Side-chain substitutions in a minibinder against a bacterial DUF3224 protein

Target, a DUF3224 domain-containing protein or one domain of it: MAGKQIGEFSLKFTTLISSPGPAGDVHRQVIWEGTSTGFGTVFTTTTYSGGSKSGTFSETGTAFLDNGGFLHAIGQGTYESTGTHRWHTTGFLQLSDGRRICHEGDIDLAERSWKGKVFEMS

Starting binder, 90 residues long: SILSVIINDNELVVELEVTEEQADELLYFLVDLEDFIFDDDHDDDDDDDFFLEVTIHGDNRVTIRASSRNNGDFLVRIFREIVKIFMESR

Predicted starting complex, target first:
């Protein structure tokens, strides 16, 4: 259950990698870069499983904090289509400092963006 | 415009300078790649590996890297789609 909203994230597409998936589908990875409130500059890699309508993803990332430190994140989520080349996402991340966060957002391929809200689990 | 091309038996690497529209068309093609791959199934192709990587750089440059060990026509088809975008664009 998502808790209090603690911020927003705004990421931009940089790289798409396509390869054969284990179920005979296309396995897609995307590298995103941008910012997230309270986490500074973020680089994250998502790996998508499923088709164009819906599926799951795994996520790994690093936040480079404004103070020069960094945090790692590992997690999973889901996506579902909200229109052509647009998806709504929900995800869960475990941070290296022990926090757990949820996020909810939207991918818009025309903008090459992934933007949304971040919630702390409590 | 196409800035450089490397093509050999297993690899295609293309560097592009793109307009915003060309970048969109490239990205849409690559996200929709499932339809392209399914059209390739008539060549008795196995479910062998392929690799396709697309990076959009902040100065409207795109790098496309593709490889395949068992589907030589895959690389040619990818290159043809790239060329079509530039032949049809401004």
């Amino acid at each position: 259950m998502a808790g209090k909203q603690i911020g927003e994230f705004s990421l931009k597409f940089t790289t798409l990698i396509s390869s054969p998936g284990p179920a005979g589908d296309v396995h897609r990875q995307v590298i995103w870069e941008g910012t997230s409130t309270g986490f500074g500059t973020v680089f994250t890699t998502t790996t998508y499983s499923g088709g164009s309508k819906s599926g799951t993803f795994s996520e790994t990332g690093t936040a480079f904090l404004d103070n020069g430190g960094f945090l790692h994140a590992i997690g999973q989520g889901t996506y579902e289509s909200t229109g052509t080349h647009r998806w709504h996402t929900t995800g869960f991340l475990q941070l290296s400092d022990g926090r757990r966060i949820c996020h909810e957002g939207d991918i818009d391929l025309a903008e090459r963006s992934w933007k949304g809200k971040v919630f702390e689990m409590s | 415009s196409i800035l450089s091309v490397i093509i050999n038996d297993n690899e295609l690497v293309v560097e592009l300078e793109v307009t915003e529209e060309q970048a969109d068309e490239l990205l849409y093609f690559l996200v929709d790649l499932e339809d392209f791959i399914f059209d390739d199934d008539h060549d008795d192709d196995d479910d062998d590996d392929f690799f396709l990587e697309v990076t959009i750089h902040g100065d409207n440059r795109v790098t496309i890297r593709a490889s395949s060990r068992n589907n030589g026509d895959f690389l040619v088809r990818i290159f043809r789609e790239i060329v079509k975008i530039f032949m049809e664009s401004r």

The site combined a target strand running from Phe13 to Ser18 with nearby residues, including Val26, Arg28 and Arg112, and the loop residues His85, Leu109 and Ala110. In the starting design, the binder's third strand paired with the target strand, the backbones of binder Leu52, Val54 and Ile56 hydrogen bonding to target Ser18, Leu16 and Thr14. The binder's first helix lay across the rest of the site. Nothing was measured in a laboratory: every structure and outcome here was computed. In each round, a script made substitutions in the best design so far, and the result was compared with that design.

Round 1 made D24T in the first helix, and predicted affinity was higher. Binder Asp24 had formed a salt bridge with target Arg112, whereas threonine only grazed target Ala110. The contacts do not explain the gain, although binder Glu20 had also paired with that arginine, so a second acid may have been unnecessary. Thr24 was carried forward.

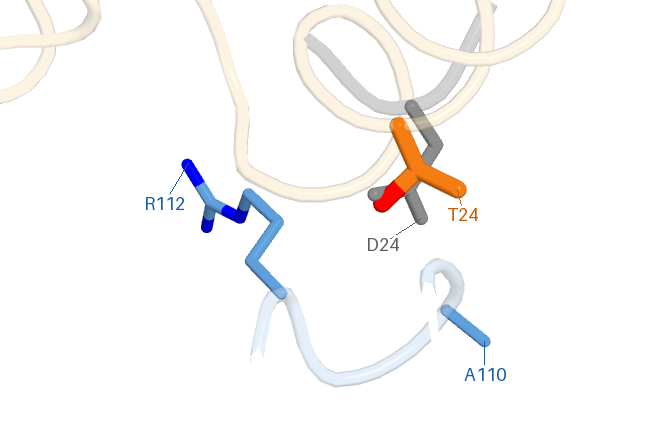
D24T beside target Ala110 and Arg112, with the old side chain in gray, the new one in orange and target residues in blue. These views use one predicted model apiece and draw its polar contacts as dashes; the text counts only contacts that most of the models share.

Round 2 combined E20Q, L30E and I56R, and the modelled interaction got weaker. Binder Glu20 had formed a salt bridge with target Arg112, and Leu30 had brushed target Leu16 and Arg28. Binder Ile56 had rested against target Phe13 and Arg112 while pairing with Thr14. The binder now took a different pose, in which none of the new residues held a lasting contact. Removing an acid and adding a positive charge near Arg112 could both be unfavorable, but their effects were not separated. The substitutions were dropped.

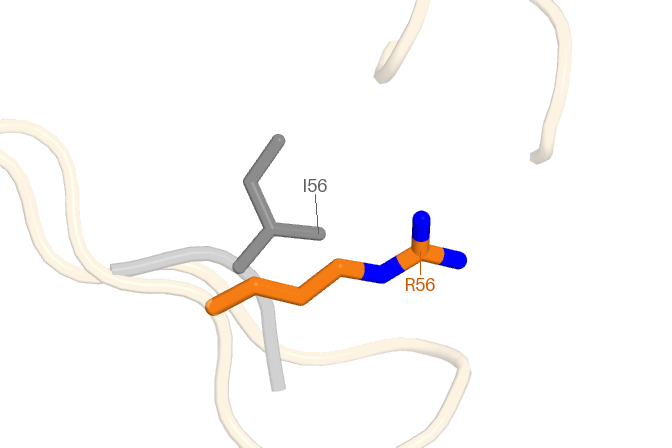
I56R, with the old binder laid onto the new pose and no target residue near enough to draw.

Round 3 introduced V31L and V54L, a pair predicted to be advantageous. Binder Val31 had touched target Leu109 and made a backbone hydrogen bond to target Arg28; leucine instead leaned against that arginine. Binder Leu54 preserved the backbone pairing with target Leu16. Elsewhere, binder Glu20 and Thr24 gained hydrogen bonds to target Arg112. The longer side chains may have seated the binder better, though neither can take the credit alone. Both were kept.

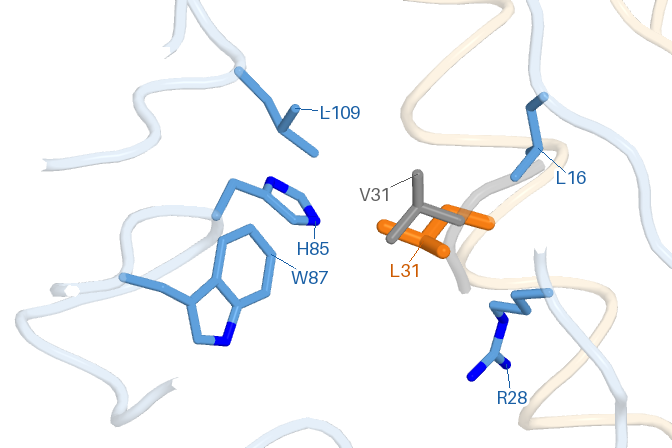
V31L among target Leu16, Arg28, His85, Trp87 and Leu109.

With L31F, E34L and L52E in round 4, predicted affinity was far lower. Binder Phe31 reached target Trp87 and Leu109 as well as Arg28, but other contacts suffered. Binder Glu34 had formed a salt bridge with target Arg28 and a hydrogen bond with Ser18, neither of which a leucine side chain can supply. Binder Glu52 lost the backbone pairing with target Ser18, and the newly gained hydrogen bonds to target Arg112 disappeared. Extra nonpolar contact apparently could not repay these polar losses, and the set was discarded.

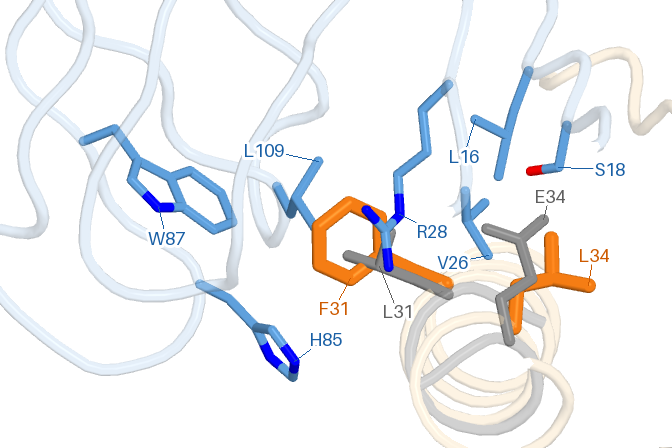
L31F and E34L with target Leu16, Ser18, Val26, Arg28, His85, Trp87 and Leu109.

Round 5 tested F51S alone, giving what was expected to be a weaker binder. Binder Phe51, in the third strand, had covered target Ile17. Serine only skimmed target Ser18, and neighboring binder Phe50 lost its contact with that residue. The likely cost was leaving a nonpolar target side chain less well covered, so Phe51 stayed.

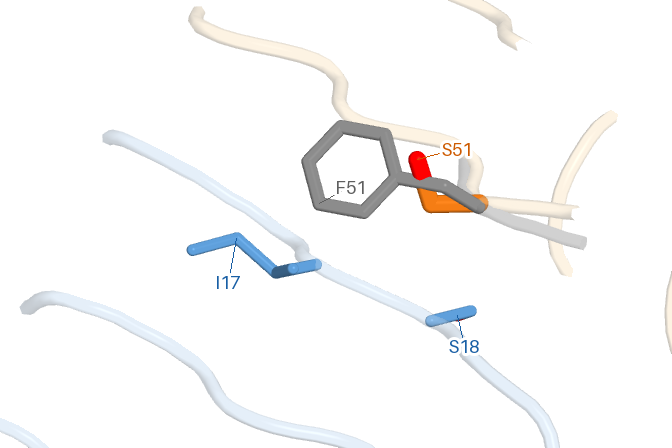
F51S near target Ile17 and Ser18.

Round 6 brought L27D, E34Q and F51Q, and predicted affinity was about the same. Binder Leu27 had nestled among target Phe13, Leu109 and Arg112, Glu34 had engaged target Ser18, Val26 and Arg28, and Phe51 had covered target Ile17. None of the replacements kept a stable contact, and the pose changed. The contacts do not explain the even result, and an outcome from another pose says little about whether the original residues were dispensable. The best design so far was unchanged.

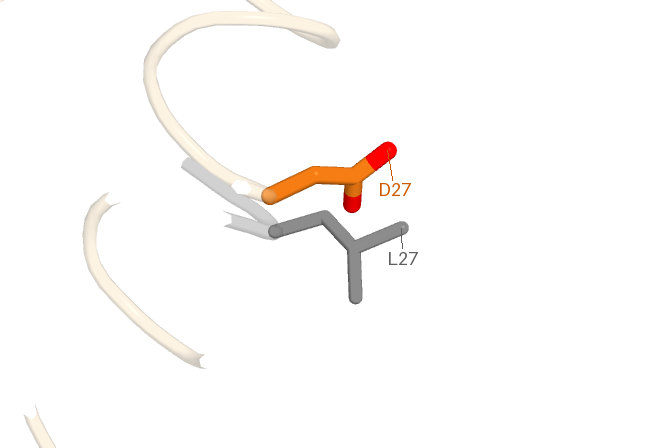
L27D, with the old binder laid onto the new pose and no target residue within drawing range.

In round 7, A23I and L52W were predicted to be severely damaging. Binder Ile23 pressed against target Arg112, which alanine had only brushed. Binder Trp52 retained the backbone pairing with target Ser18 and added side-chain contact with it and Leu16. However, binder Glu20 and Thr24 lost their hydrogen bonds to target Arg112, and binder Phe38 left target Asp25. Added bulk at either position may have displaced better interactions. Neither substitution was kept.

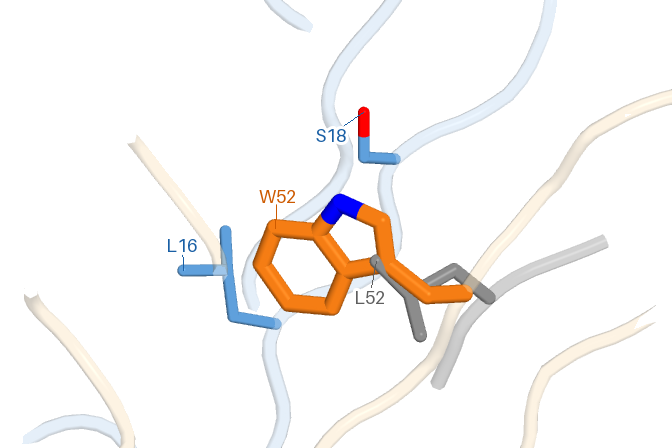
L52W against target Leu16 and Ser18.

Round 8 made D32H, F38Y and L52Y, and the modelled interaction weakened. Binder His32 formed a hydrogen bond with target His85, which aspartate had by then only grazed. Binder Tyr52 kept its pairing with target Ser18 and also leaned on it. But Tyr38 made only faint contact with target Gly24, Asp25 and Val26, where phenylalanine had sat closely, and binder Leu27 lost target Leu109. The added hydroxyl at 38 or the ring at 52 may have spoiled the fit. The set was dropped.

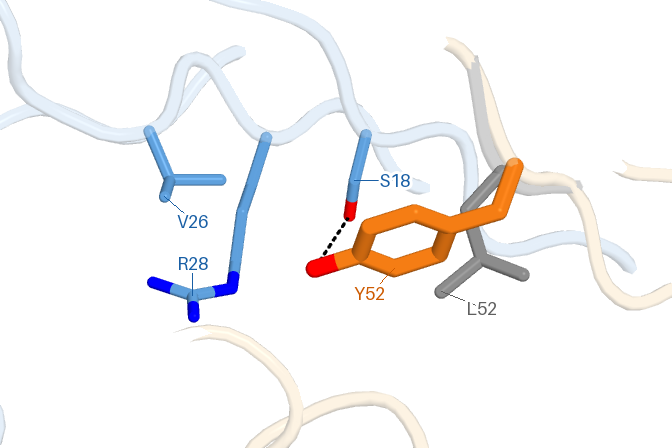
L52Y with target Ser18, Val26 and Arg28.

Round 9 changed only the third strand, with E53I, and the design was expected to be a stronger binder. Binder Glu53 had lain against target Thr15, while isoleucine turned to target Ile17, a contact that binder Phe51 now gave up. Isoleucine is nonpolar and its branched shape favors strands, so it probably suited both its partner and its backbone. Ile53 was carried forward.

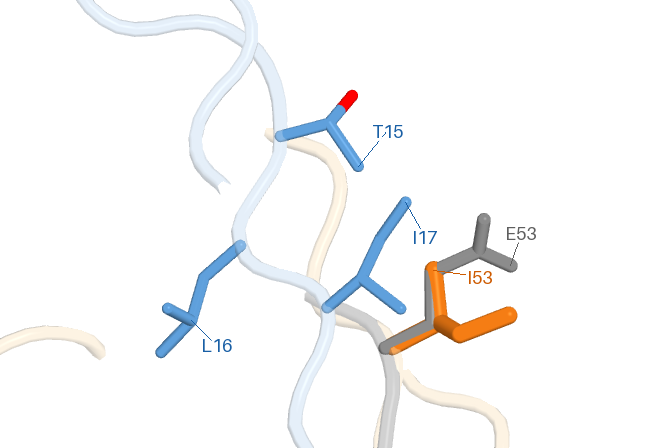
E53I beside target Thr15, Leu16 and Ile17.

Round 10 combined F36A, D48Y and F51N, and predicted affinity rose. Binder position 36 had no lasting target contact before or after. Position 48 remained lightly in touch with target Pro20, and position 51 with target Ser18 and Ser19. Binder Phe38 regained a contact with target Asp25 that had lapsed in round 9, but these small shifts do not explain the result. Unlike in round 5, Ile53 now covered target Ile17, which may be why Phe51 could be spared. All three substitutions were kept.

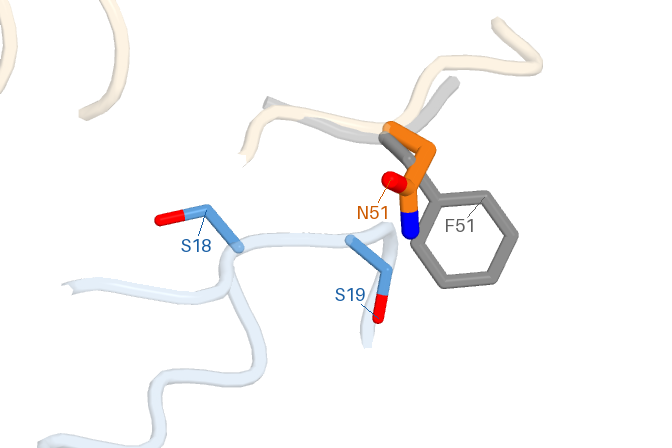
F51N next to target Ser18 and Ser19.

Round 11 made Y28D in the first helix, and the modelled interaction became much weaker. Binder Tyr28 had spread across target His85 and Leu109 and hydrogen bonded to the backbone of Ala110. Aspartate touched and hydrogen bonded to His85 but reached neither of the others. A short, charged side chain seems unable to replace a ring that both covers these loops and carries a hydroxyl to the backbone. Tyr28 stayed.

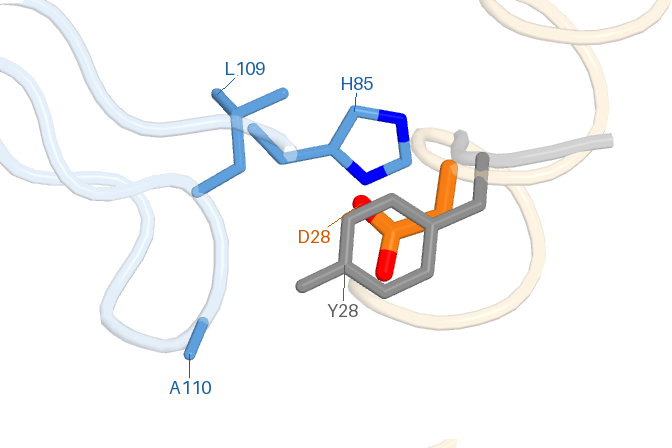
Y28D at target His85, Leu109 and Ala110.

E20D, in round 12, was predicted to be tolerated, with little change either way. Like glutamate, binder Asp20 made a salt bridge and a backbone hydrogen bond with target Arg112. Charge seemed to matter more here than length. With no gain, Glu20 was retained.

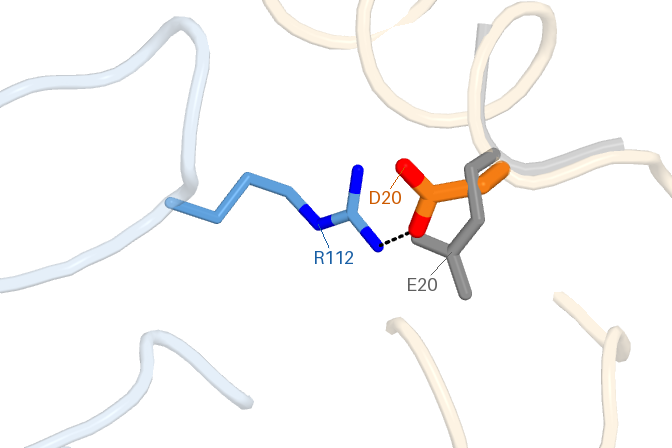
E20D beside target Arg112.

Round 13 tried T55H, which left predicted affinity essentially level. Binder His55 preserved threonine's hydrogen bond to target Thr15 and added one to the backbone of target Thr14. Either polar side chain apparently served this strand position, and the extra bond brought no clear benefit. Thr55 remained.

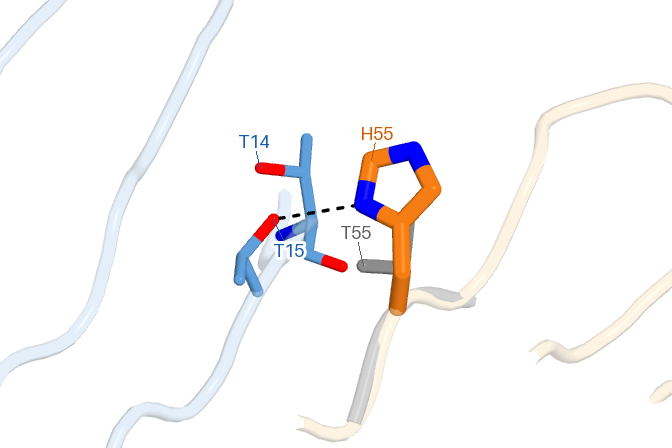
T55H alongside target Thr14 and Thr15.

Round 14 introduced D43P, L52S and A66V, and the modelled interaction got stronger. Binder positions 43, in a loop, and 66, in the fourth strand, had no persistent target contact before or after. Ser52 kept the backbone pairing with target Ser18. Binder Leu31 gained contact with target Leu16 and Asn51 with target Ser19, while binder Phe50 loosened from both target serines. A small residue at 52 may let the surfaces settle together, consistent with the poorer predictions for designs carrying glutamate, tryptophan or tyrosine there. That position never changed alone, however, and the other substitutions could have acted through the binder's fold. All three were carried forward.

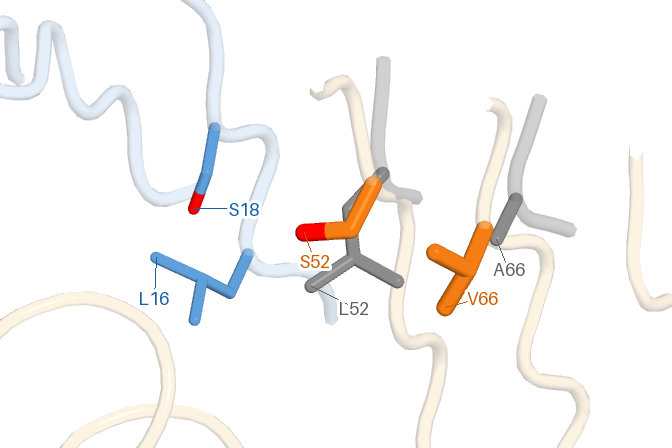
L52S and A66V, with target Leu16 and Ser18.

Round 15 paired E20D with F50I, and predicted affinity was lower. Binder Asp20 again preserved the interactions with target Arg112. Ile50, like phenylalanine, only skimmed target Ser18, Ser19 and Pro20, but binder Phe38 lost its contact with Pro20. Since E20D had been neutral earlier, F50I was the likelier cause. Both were dropped.

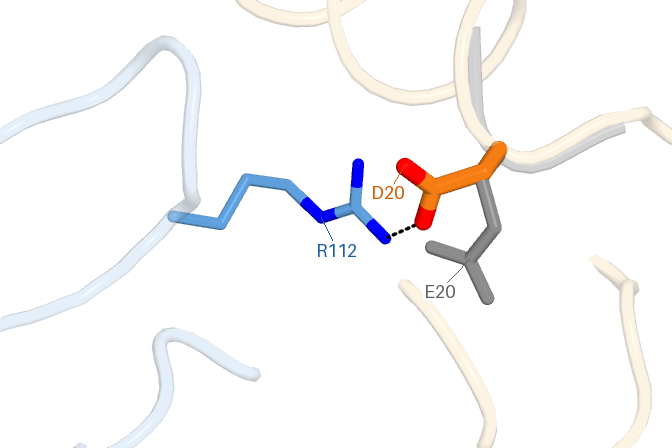
E20D with target Arg112.

Round 16 made Y28D, Y48F and R77F, and the result was expected to be a far weaker binder. Binder Asp28 again held target His85 while giving up Leu109 and Ala110. Phe48 lost the contact that binder Tyr48 had by then made with target Gly24, and position 77, in the second helix, stayed clear of the target. Given round 11, losing Tyr28 probably accounted for much of the decline. None was kept.

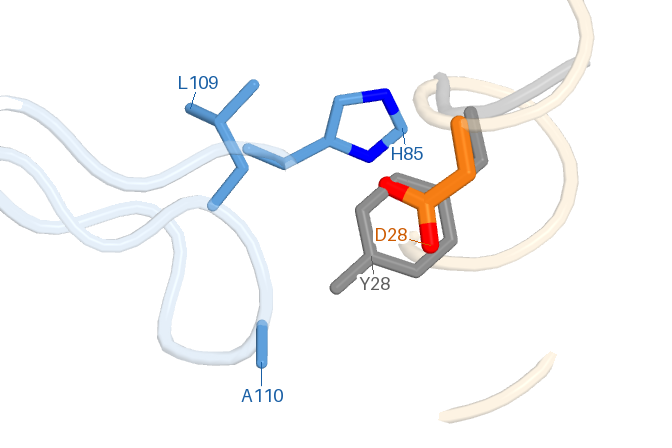
Y28D near target His85, Leu109 and Ala110.

Round 17 tested F50I by itself, and it was predicted to be damaging, supporting the reading of round 15. Both side chains made only glancing contact with target Ser18, Ser19 and Pro20, and the binder's first helix even gained contacts, so the interface does not explain the loss. The ring may help shape the binder's own loop. Phe50 stayed.

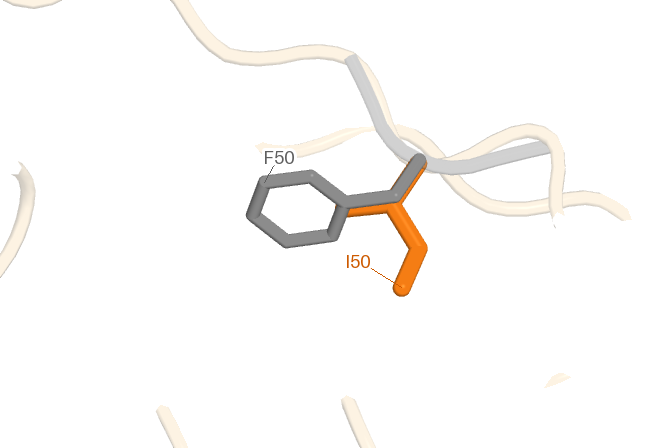
F50I, with no target residue close enough to be drawn.

The best design overall came from round 14 and carried D24T, V31L, F36A, D43P, D48Y, F51N, L52S, E53I, V54L and A66V. It was predicted to be a far stronger binder than the start, and its interface was modelled with confidence.

Final binder: SILSVIINDNELVVELEVTEEQATELLYFLLDLEDAIFDDDHPDDDDYDFNSILTIHGDNRVTIRVSSRNNGDFLVRIFREIVKIFMESR

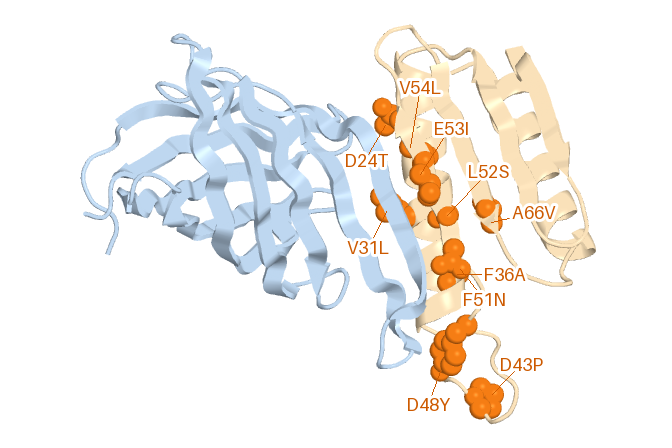
The whole final complex, with the target in pale blue, the binder in pale orange and side chains that differ from the start as orange spheres.

For this target, the predictions favor a paired strand beside a well-seated helix. In the strand, binder positions 52, 54 and 56 supply backbone bonds to target Ser18, Leu16 and Thr14, with nonpolar side chains at 54 and 56 meeting target Phe13. The predictions favor isoleucine at 53 over target Ile17, a hydrogen-bonding side chain at 55 facing target Thr15 and, less certainly, a small residue at 52.

In the helix, the clearest predicted preference is tyrosine at 28 over aspartate, spanning target His85, Leu109 and Ala110. The favored design also placed an acid at 20 and threonine at 24 by target Arg112, and acids at 34 and 35 by target Arg28. Leucines at 27 and 31 and phenylalanine at 38 provided nonpolar cover, though none was tested alone. The predictions argue against uncovering target Ile17, swapping binder Phe50 for isoleucine, and adding bulk at the expense of bonds to the target's arginines.